# Design review: a minibinder against a Nitrosomonas receiver domain protein

The target was a response regulator receiver domain-containing protein from Nitrosomonas.

Target sequence: MTARIAHVDDDSDIREAVEQILRKNGYEVQSYVSMQDFIDSLQNDANRPDLAILDVMVESMDAGLTAYAQIHKRYPQIQTIFLTSLGDMIRPYFEDGSHEWVCIMEKPVEPVSLLATINDRLKRREK

Starting binder: LEEFLEELAKVVKESAKDDVDEVIEKLKKVAYDFAEKHKGNKRKRRQAFELTQGFFILWLVLQDQ

This is the structural model for those sequences.
């Protein structure tokens, strides 16, 4: 069974590059230009991914906060990687640097590190 | 910027039992107060908003524990 990955980023070059890397490594990937498009897609359970890669800066702060709350409330089973340019500043406040459903990666992300993190998070899937 | 991070961390720690809407409003207030203080500085504004989202994600994670 092929793991399904959602990727949200408003930069078309990054979306295309991430799609190539993930598909080359055996994943199904669906990319979205915005968090709203991603959340809208989840209304159909058939679109629900096993893991989502979310760029923190794709939306305004207000929209981002709302989107994260919705995903956490409605889809707590989706493993999530948050990409941020300020990850080193945020990660120390996450005691061990990762948690059951979320991990934070600092941009720019090396492809090898992304693939390793995806594999690790998919192994942590709840239930 | 360190003082801003400490303010965000304080909200996360103090809001452990708040509902999600209350936490969002508190974090937004801290972020917008900082952005107003640094009006005209696009880099600091962007950093503040990104950090605020990161700390909200932290708060969400802590609710699951």
């Amino acid at each position: 069974m092929t793991a399904r990955i959602a990727h949200v980023d408003d930069d078309s070059d990054i979306r295309e590059a991430v799609e190539q890397i993930l598909r080359k490594n055996g994943y199904e990937v669906q990319s979205y230009v915005s968090m709203q498009d991603f959340i809208d897609s989840l209304q159909n359970d058939a679109n629900r991914p096993d893991l989502a890669i979310l760029d923190v800066m794709v939306e305004s702060m207000d929209a981002g906060l709302t989107a994260y709350a919705q995903i956490h409330k409605r889809y707590p089973q989706i493993q999530t990687i948050f990409l941020t340019s300020l990850g080193d500043m945020i990660r120390p406040y996450f005691e061990d640097g990762s948690h059951e459903w979320v991990c934070i990666m600092e941009k720019p992300v090396e492809p090898v590190s992304l693939l390793a993190t995806i594999n690790d998070r998919l192994k942590r899937r709840e239930k | 910027l360190e003082e801003f991070l400490e303010e965000l961390a304080k909200v996360v720690k103090e809001s452990a039992k708040d509902d999600v809407d209350e936490v969002i409003e508190k974090l937004k207030k801290v972020a917008y107060d900082f952005a107003e203080k640094h009006k005209g500085n696009k880099r600091k504004r962007r950093q503040a908003f990104e950090l605020t989202q990161g700390f909200f994600i932290l708060w969400l994670v802590l609710q699951d524990q």

All structures and outcomes here were computed predictions, not laboratory measurements.

## 1. L5D and Q53L

In the starting binder, Leu5 on helix 1 touched target Met89, while Gln53 on helix 3 lay against target Met61, Leu65 and Tyr68, hydrogen-bonding to the tyrosine. When L5D and Q53L were examined together, predicted binding was enhanced, and this variant became the running best.

Leu53 gave up the hydrogen bond but added target Val56, Met57 and Gly64 to its neighbours. Asp5 stayed against target Met89 and hydrogen-bonded to Tyr93, while binder Lys28 lost its salt bridge to target Asp62. Leucine probably suited its largely nonpolar surroundings better than glutamine, though neither mutation was tested alone.

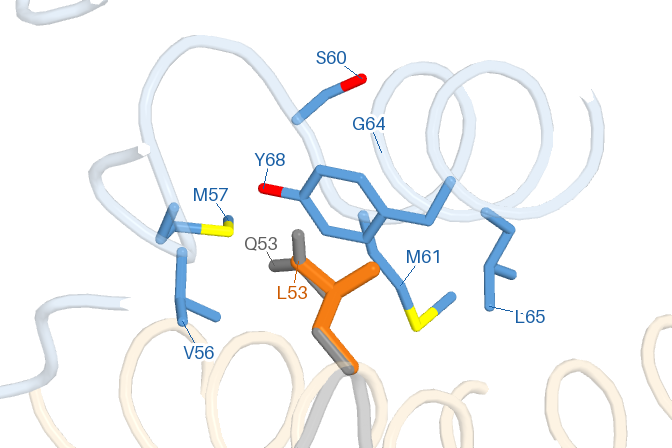
Q53L, with the old side chain gray, the new one orange, and target Val56, Met57, Ser60, Met61, Gly64, Leu65 and Tyr68 blue. Here and below, any dashes link polar atoms that lie close in one sampled model; the discussion ignores those that don't recur across predictions.

## 2. F49P and F56M

Two rings on helix 3 were replaced: Phe49, which touched target Met57 and Met61, and Phe56, which covered target Leu65, Tyr68 and Ala69. The pair was worth a look, because it severely impaired predicted binding.

The binder could not be placed reliably. Proline lacks the backbone NH that a helix needs and may have distorted helix 3, although losing Phe56 could also have contributed.

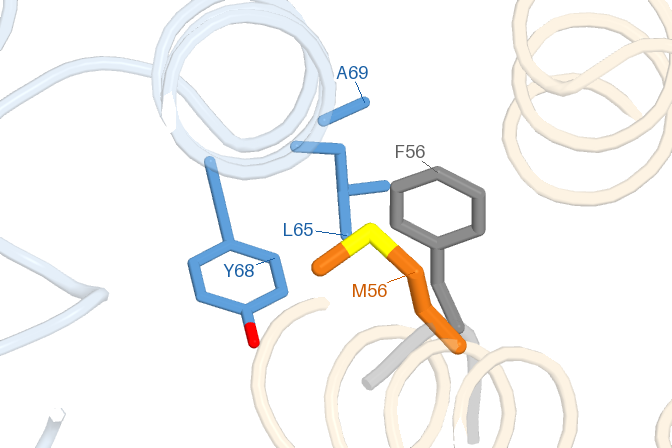
F56M beside target Leu65, Tyr68 and Ala69.

## 3. F55W and F56M

F56M was next paired with F55W, which enlarged a ring resting on target Tyr93. The outcome was a loss of predicted binding.

Trp55 reached no new partner, and Met56 kept target Leu65 but lost Tyr68 and Ala69. Binder Ala9 also parted from target Tyr93. Flexible methionine probably covered the target helix less well than a flat ring, but tryptophan's bulk may have shared the blame.

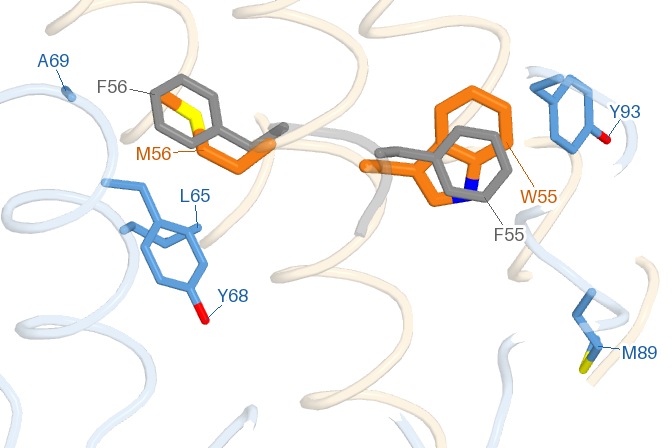
F56M and F55W with target Leu65, Tyr68, Ala69, Met89 and Tyr93.

## 4. D5N

Here D5N was examined, removing the charge from a residue that touched target Met89 and hydrogen-bonded to Tyr93. Modelled binding was diminished by it.

Asn5 traded those contacts for a hydrogen bond to the backbone of target Met89. Aspartate may have fitted better because a carboxylate is a stronger acceptor for a tyrosine hydroxyl.

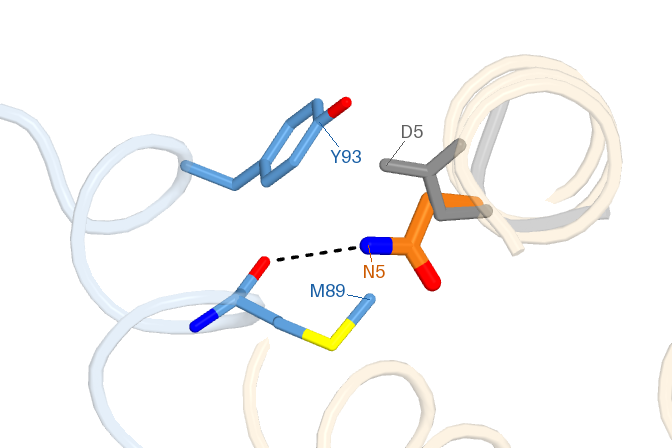
D5N near target Met89 and Tyr93.

## 5. E50V and L60R

Binder Glu50 touched target Met57 and Leu86 and hydrogen-bonded to Thr84 and the Ser85 backbone, despite lying near the like-charged Asp55. Binder Leu60 rested on target Tyr68 and His72. E50V with L60R deserved attention because it sharply impaired predicted binding.

No dependable bound arrangement emerged. Valine could not make glutamate's side-chain hydrogen bonds, and arginine put a charge where leucine had packed, so either could have been responsible.

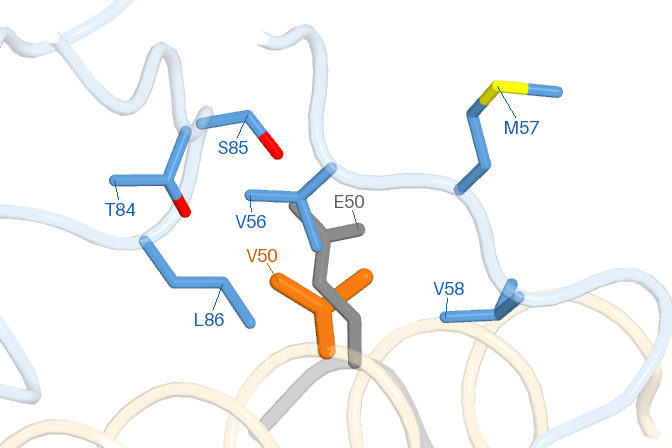
E50V among target Val56, Met57, Val58, Thr84, Ser85 and Leu86.

## 6. F49Q and Q65R

F49Q replaced the ring against target Met57 and Met61, while Q65R changed the binder's C-terminal residue, which only grazed target His99. The outcome was no real change in predicted binding, and neither mutation was kept.

Gln49 still touched both methionines, and Arg65 merely brushed target Asp96, Ser98 and His99. Position 49 apparently did not need a ring. The hydrogen bond from binder Asp5 to target Tyr93 also disappeared, suggesting that this bond alone did not explain the D5N result.

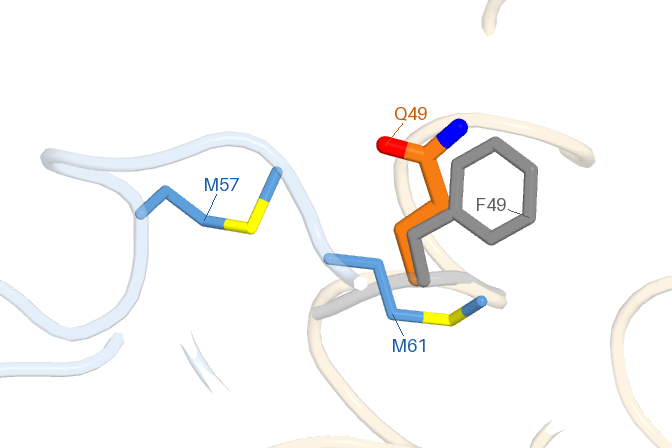
F49Q beside target Met57 and Met61.

## 7. F56Y

Here F56Y added a hydroxyl to the ring lying on target Leu65, Tyr68 and Ala69. Predicted binding was diminished.

Tyr56 hydrogen-bonded to the backbone of target Leu65 and still touched Leu65 and Ala69, but lost Tyr68. The new bond probably did not repay the lost aromatic packing and the cost of taking a hydroxyl out of water.

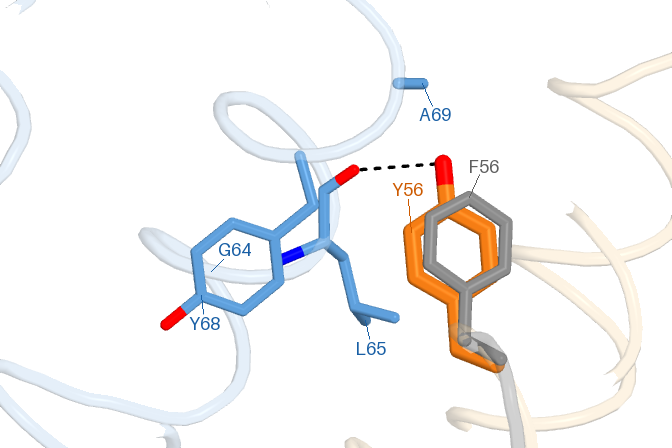
F56Y with target Gly64, Leu65, Tyr68 and Ala69.

## 8. G54L

Gly54, in the middle of helix 3, scarcely reached target Ile90. G54L was worth a look, because it improved predicted binding, and it joined the running best.

Leu54 nestled against target Val56, Thr84, Leu86 and Ile90, and binder Phe55 took over from Leu51 in touching that isoleucine. Leucine probably filled a mostly hydrophobic space that glycine had left empty, and it may also have steadied the helix.

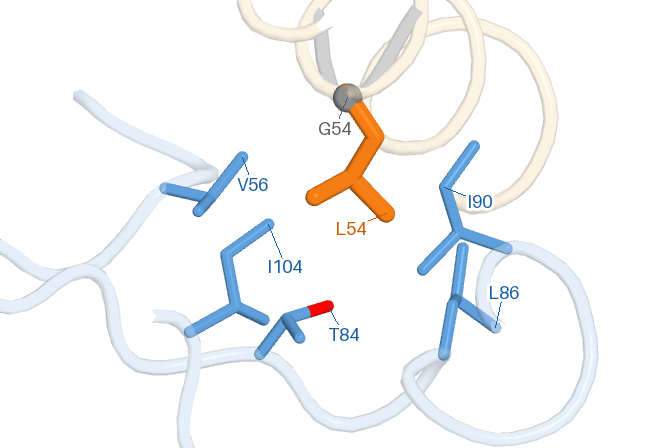
G54L among target Val56, Thr84, Leu86, Ile90 and Ile104.

## 9. L1M and K10R

The binder's N-terminal Leu1 touched target Met89, whereas Lys10 on helix 1 had no lasting target contact. The outcome of L1M with K10R was a gain in predicted binding, and both were carried forward.

Met1 still touched target Met89, and Arg10 found no steady partner. Binder Lys28 lost contact with target Met61, as did binder Leu58 with target Tyr93. The contacts did not explain the gain or show which mutation supplied it.

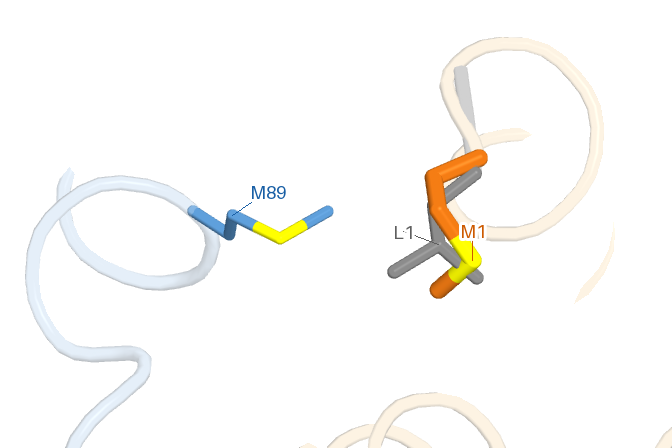
L1M beside target Met89.

## 10. L51Q and D64E

Binder Leu51 lay against target Leu86 and Met89. Asp64, at the end of helix 3, hydrogen-bonded to target His72 and Trp101 and touched His99. When L51Q and D64E were examined, computed binding was diminished.

Gln51 kept only target Met89. Glu64 retained the bond to target His72 but simply rested against Trp101. A polar amide may have suited the Leu86 patch poorly, though the longer acid could also have mattered.

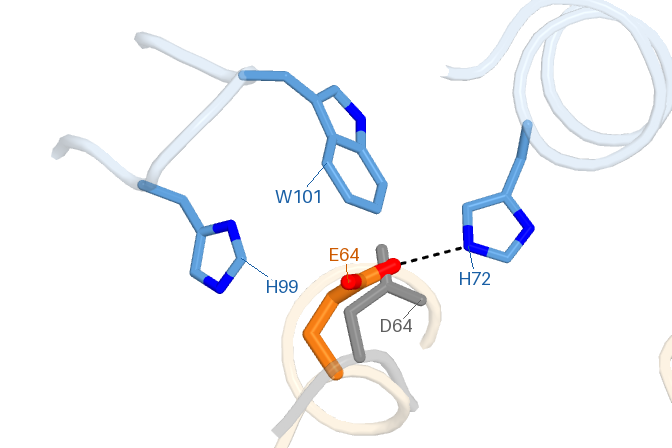
D64E with target His72, His99 and Trp101.

## 11. K28I and L60I

In the running best, Lys28 on helix 2 formed a salt bridge with target Asp62 and touched Leu65, while binder Leu60 met target Tyr68, His72 and Trp101. K28I with L60I merited a look, because it impaired predicted binding.

Both isoleucines kept the packing partners, but the salt bridge vanished and binder Asp64 lost target His72. The missing charge may have mattered, as may the poorer fit of β-branched side chains in helices.

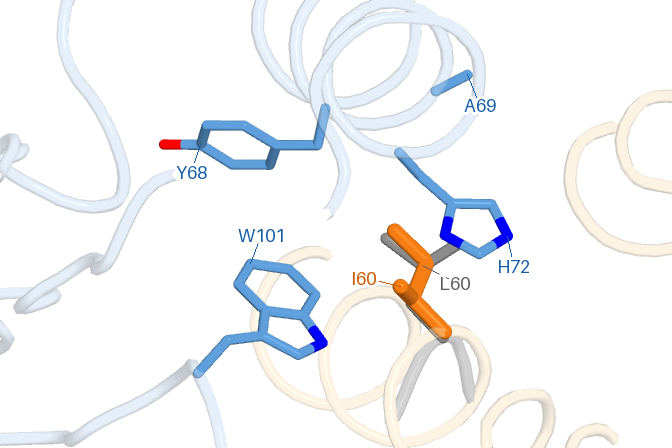
L60I among target Tyr68, Ala69, His72 and Trp101.

## 12. R46Y and D64N

R46Y changed a helix 3 residue that skimmed target Met57, and D64N neutralized the acid bonded to target His72 and Trp101. The outcome was no real change in modelled binding, so the running best stood.

Tyr46 settled on target Met57, Asn64 hardly reached its former partners, and binder Lys28 lost its salt bridge. Either these polar contacts contributed little or the tyrosine offset their loss.

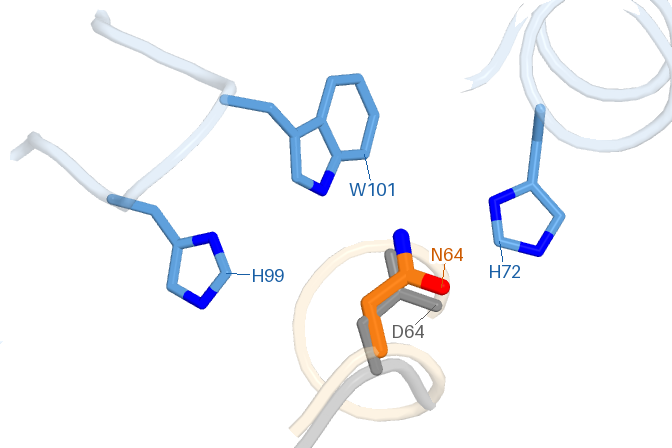
D64N near target His72, His99 and Trp101.

## 13. A31V

Here A31V was examined, enlarging a helix 2 residue that faced target Met61. Predicted binding was diminished by it.

Val31 still touched that methionine. Binder Tyr32 lost its hydrogen bond to target Asp62, although the backbone of binder Leu60 gained one to target His72. Valine probably crowded a spot better suited to alanine.

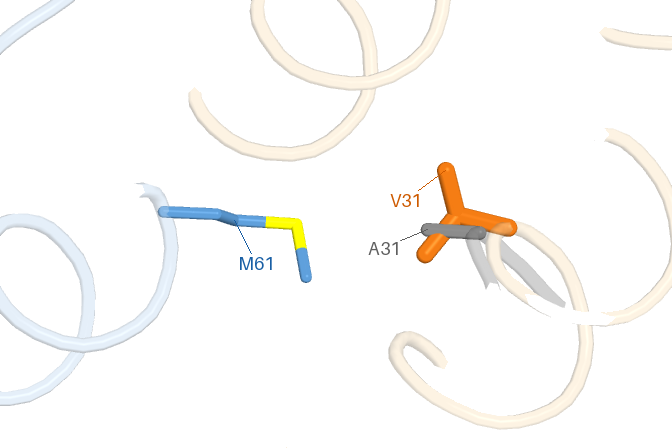
A31V beside target Met61.

## 14. D64S

D64S shortened the binder residue that bonded to target His72 and Trp101 and leaned on His72 and His99. It was worth a look, because it did not appreciably move predicted binding. It was not kept.

Ser64 preserved the hydrogen bonds without the packing, suggesting that a negative charge was unnecessary here.

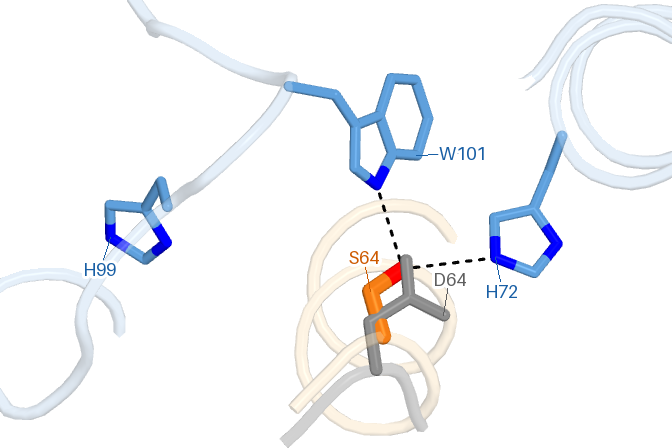
D64S with target His72, His99 and Trp101.

## 15. E2H

Glu2, at the start of helix 1, made no consistent contact with the target. The outcome of E2H was no real change in predicted binding, and Glu2 stayed.

His2 found no partner either, as might be expected for a position outside the interface.

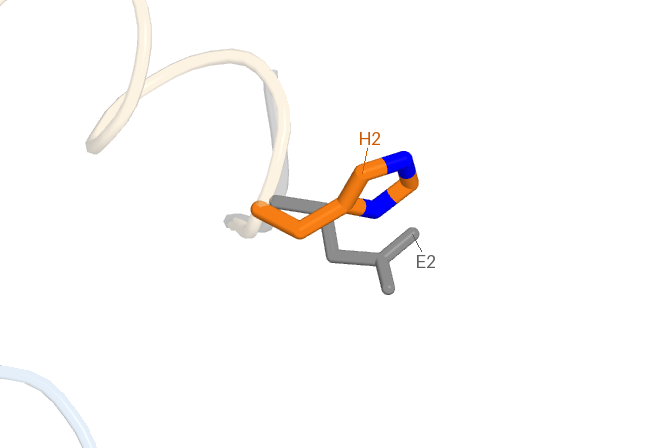
E2H, with no target residue close enough to be drawn.

## 16. F49S and L58F

Binder Phe49 touched target Met57 and Met61, and binder Leu58 touched target Phe94. When F49S and L58F were examined, predicted binding was essentially unaffected, and neither was adopted.

Ser49 still reached both methionines and Phe58 added target Tyr93, while binder Asp5 lost its bond to that tyrosine. Position 49 again seemed tolerant, although the new ring could have masked a loss.

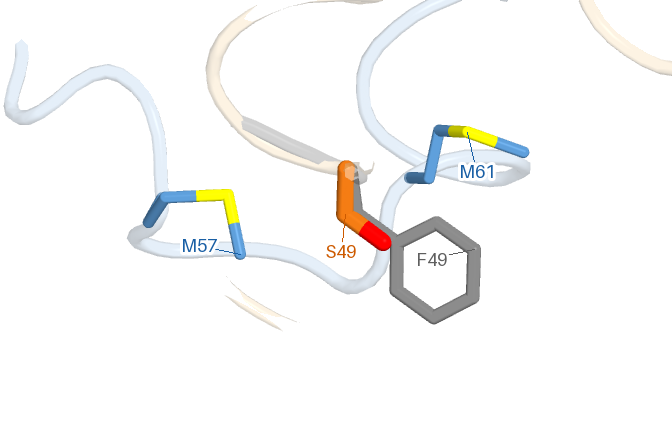
F49S beside target Met57 and Met61.

## 17. E50I and I57W

E50I removed the carboxylate bonded to target Thr84 and Ser85, and I57W enlarged a residue seated against target Val56, Tyr68 and Phe82. The pair deserved a look, because it impaired computed binding.

Ile50 kept target Val56, Met57 and Leu86 and removed the like-charge pairing with Asp55, but forfeited the hydrogen bonds. Trp57 gained target Thr80 and Val102 and lost Val56, while binder Val61 parted from target His99 and Val102. Lost hydrogen bonding and crowding by tryptophan were both plausible causes.

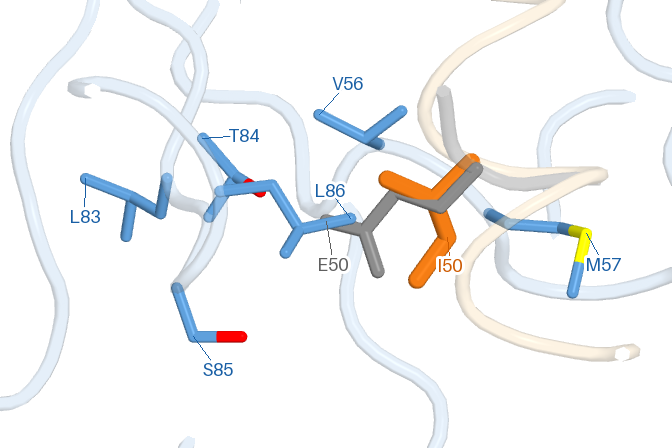
E50I among target Val56, Met57, Leu83, Thr84, Ser85 and Leu86.

## 18. I24N and L53M

Ile24 on helix 2 touched target Leu65, and binder Leu53 sat among target Val56, Met57, Met61, Gly64, Leu65 and Tyr68. The outcome of I24N with L53M was a loss of predicted binding.

Asn24 remained against target Leu65, while Met53 kept only target Val56, Met61 and Tyr68. Unbranched methionine probably filled the pocket less well, and an amide beside a leucine may have added to the cost.

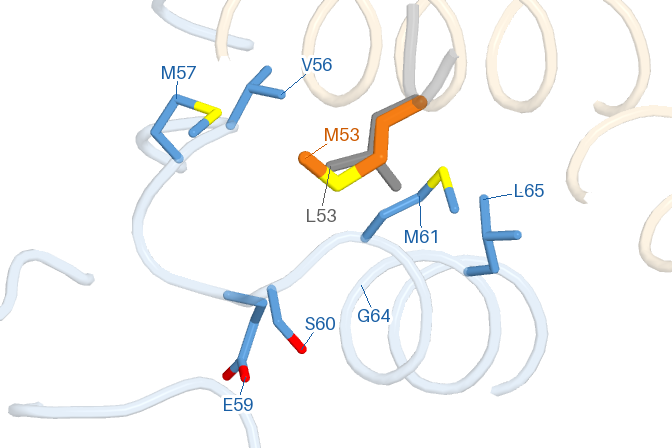
L53M with target Val56, Met57, Glu59, Ser60, Met61, Gly64 and Leu65.

## 19. F56M and L60A

Here F56M and L60A were examined, changing residues on adjacent turns of helix 3 that together covered target Leu65, Tyr68, Ala69, His72 and Trp101. Predicted binding was greatly diminished.

The binder's placement became too uncertain to assign contacts. Trimming both side chains probably removed too much of a continuous hydrophobic surface.

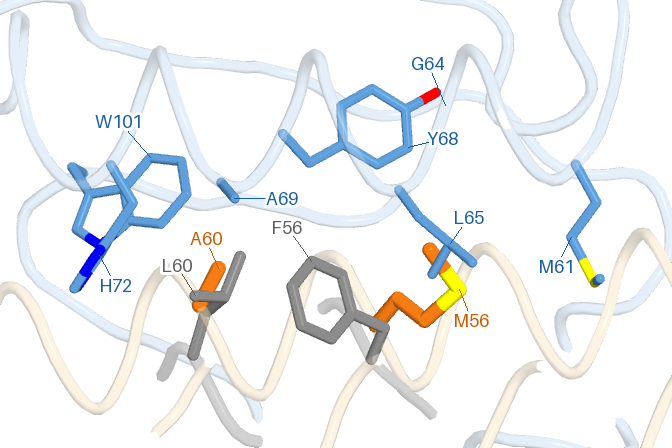
F56M and L60A laid onto the earlier design's pose, with target Met61, Gly64, Leu65, Tyr68, Ala69, His72 and Trp101.

## The overall best design

Variant 9 was the overall best, carrying L1M, L5D, K10R, Q53L and G54L. Its predicted binding was far better than that of the starting binder, and its interface was modelled with confidence.

Final binder: MEEFDEELARVVKESAKDDVDEVIEKLKKVAYDFAEKHKGNKRKRRQAFELTLLFFILWLVLQDQ

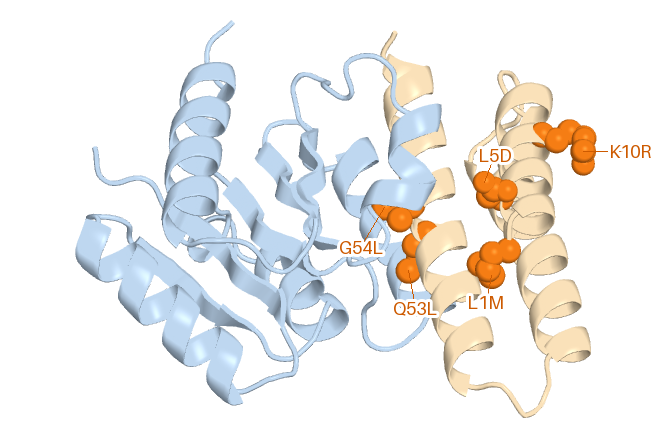
The final complex, with the target pale blue, the binder pale orange and the side chains that differ from the start as orange spheres.

## What the predictions favored

The predictions favored a largely hydrophobic face on binder helix 3. Leucine suited position 53, between target Val56, Met61 and Tyr68, and position 54, against target Val56, Thr84 and Ile90. Only G54L showed a gain as a single mutation. Phenylalanine was preferred at 56, over target Leu65, Tyr68 and Ala69. Paired mutations also supported, less directly, keeping binder Ile24, Leu51, Ile57 and Leu60 for packing, and Glu50 for its hydrogen bonds to target Thr84 and Ser85.

Around that core, the predictions favored a small alanine at binder position 31 and aspartate over asparagine at 5. Binder positions 2, 46, 64 and 65 appeared more forgiving, and 49 accepted glutamine or serine in paired variants.

The changes to avoid were a ring hydroxyl at 56 and extra bulk at 31, along with, on paired evidence, proline within helix 3, methionine at 53 or 56, tryptophan at 55 or 57, nonpolar replacements for Glu50, and a charged, tiny or β-branched residue at 60.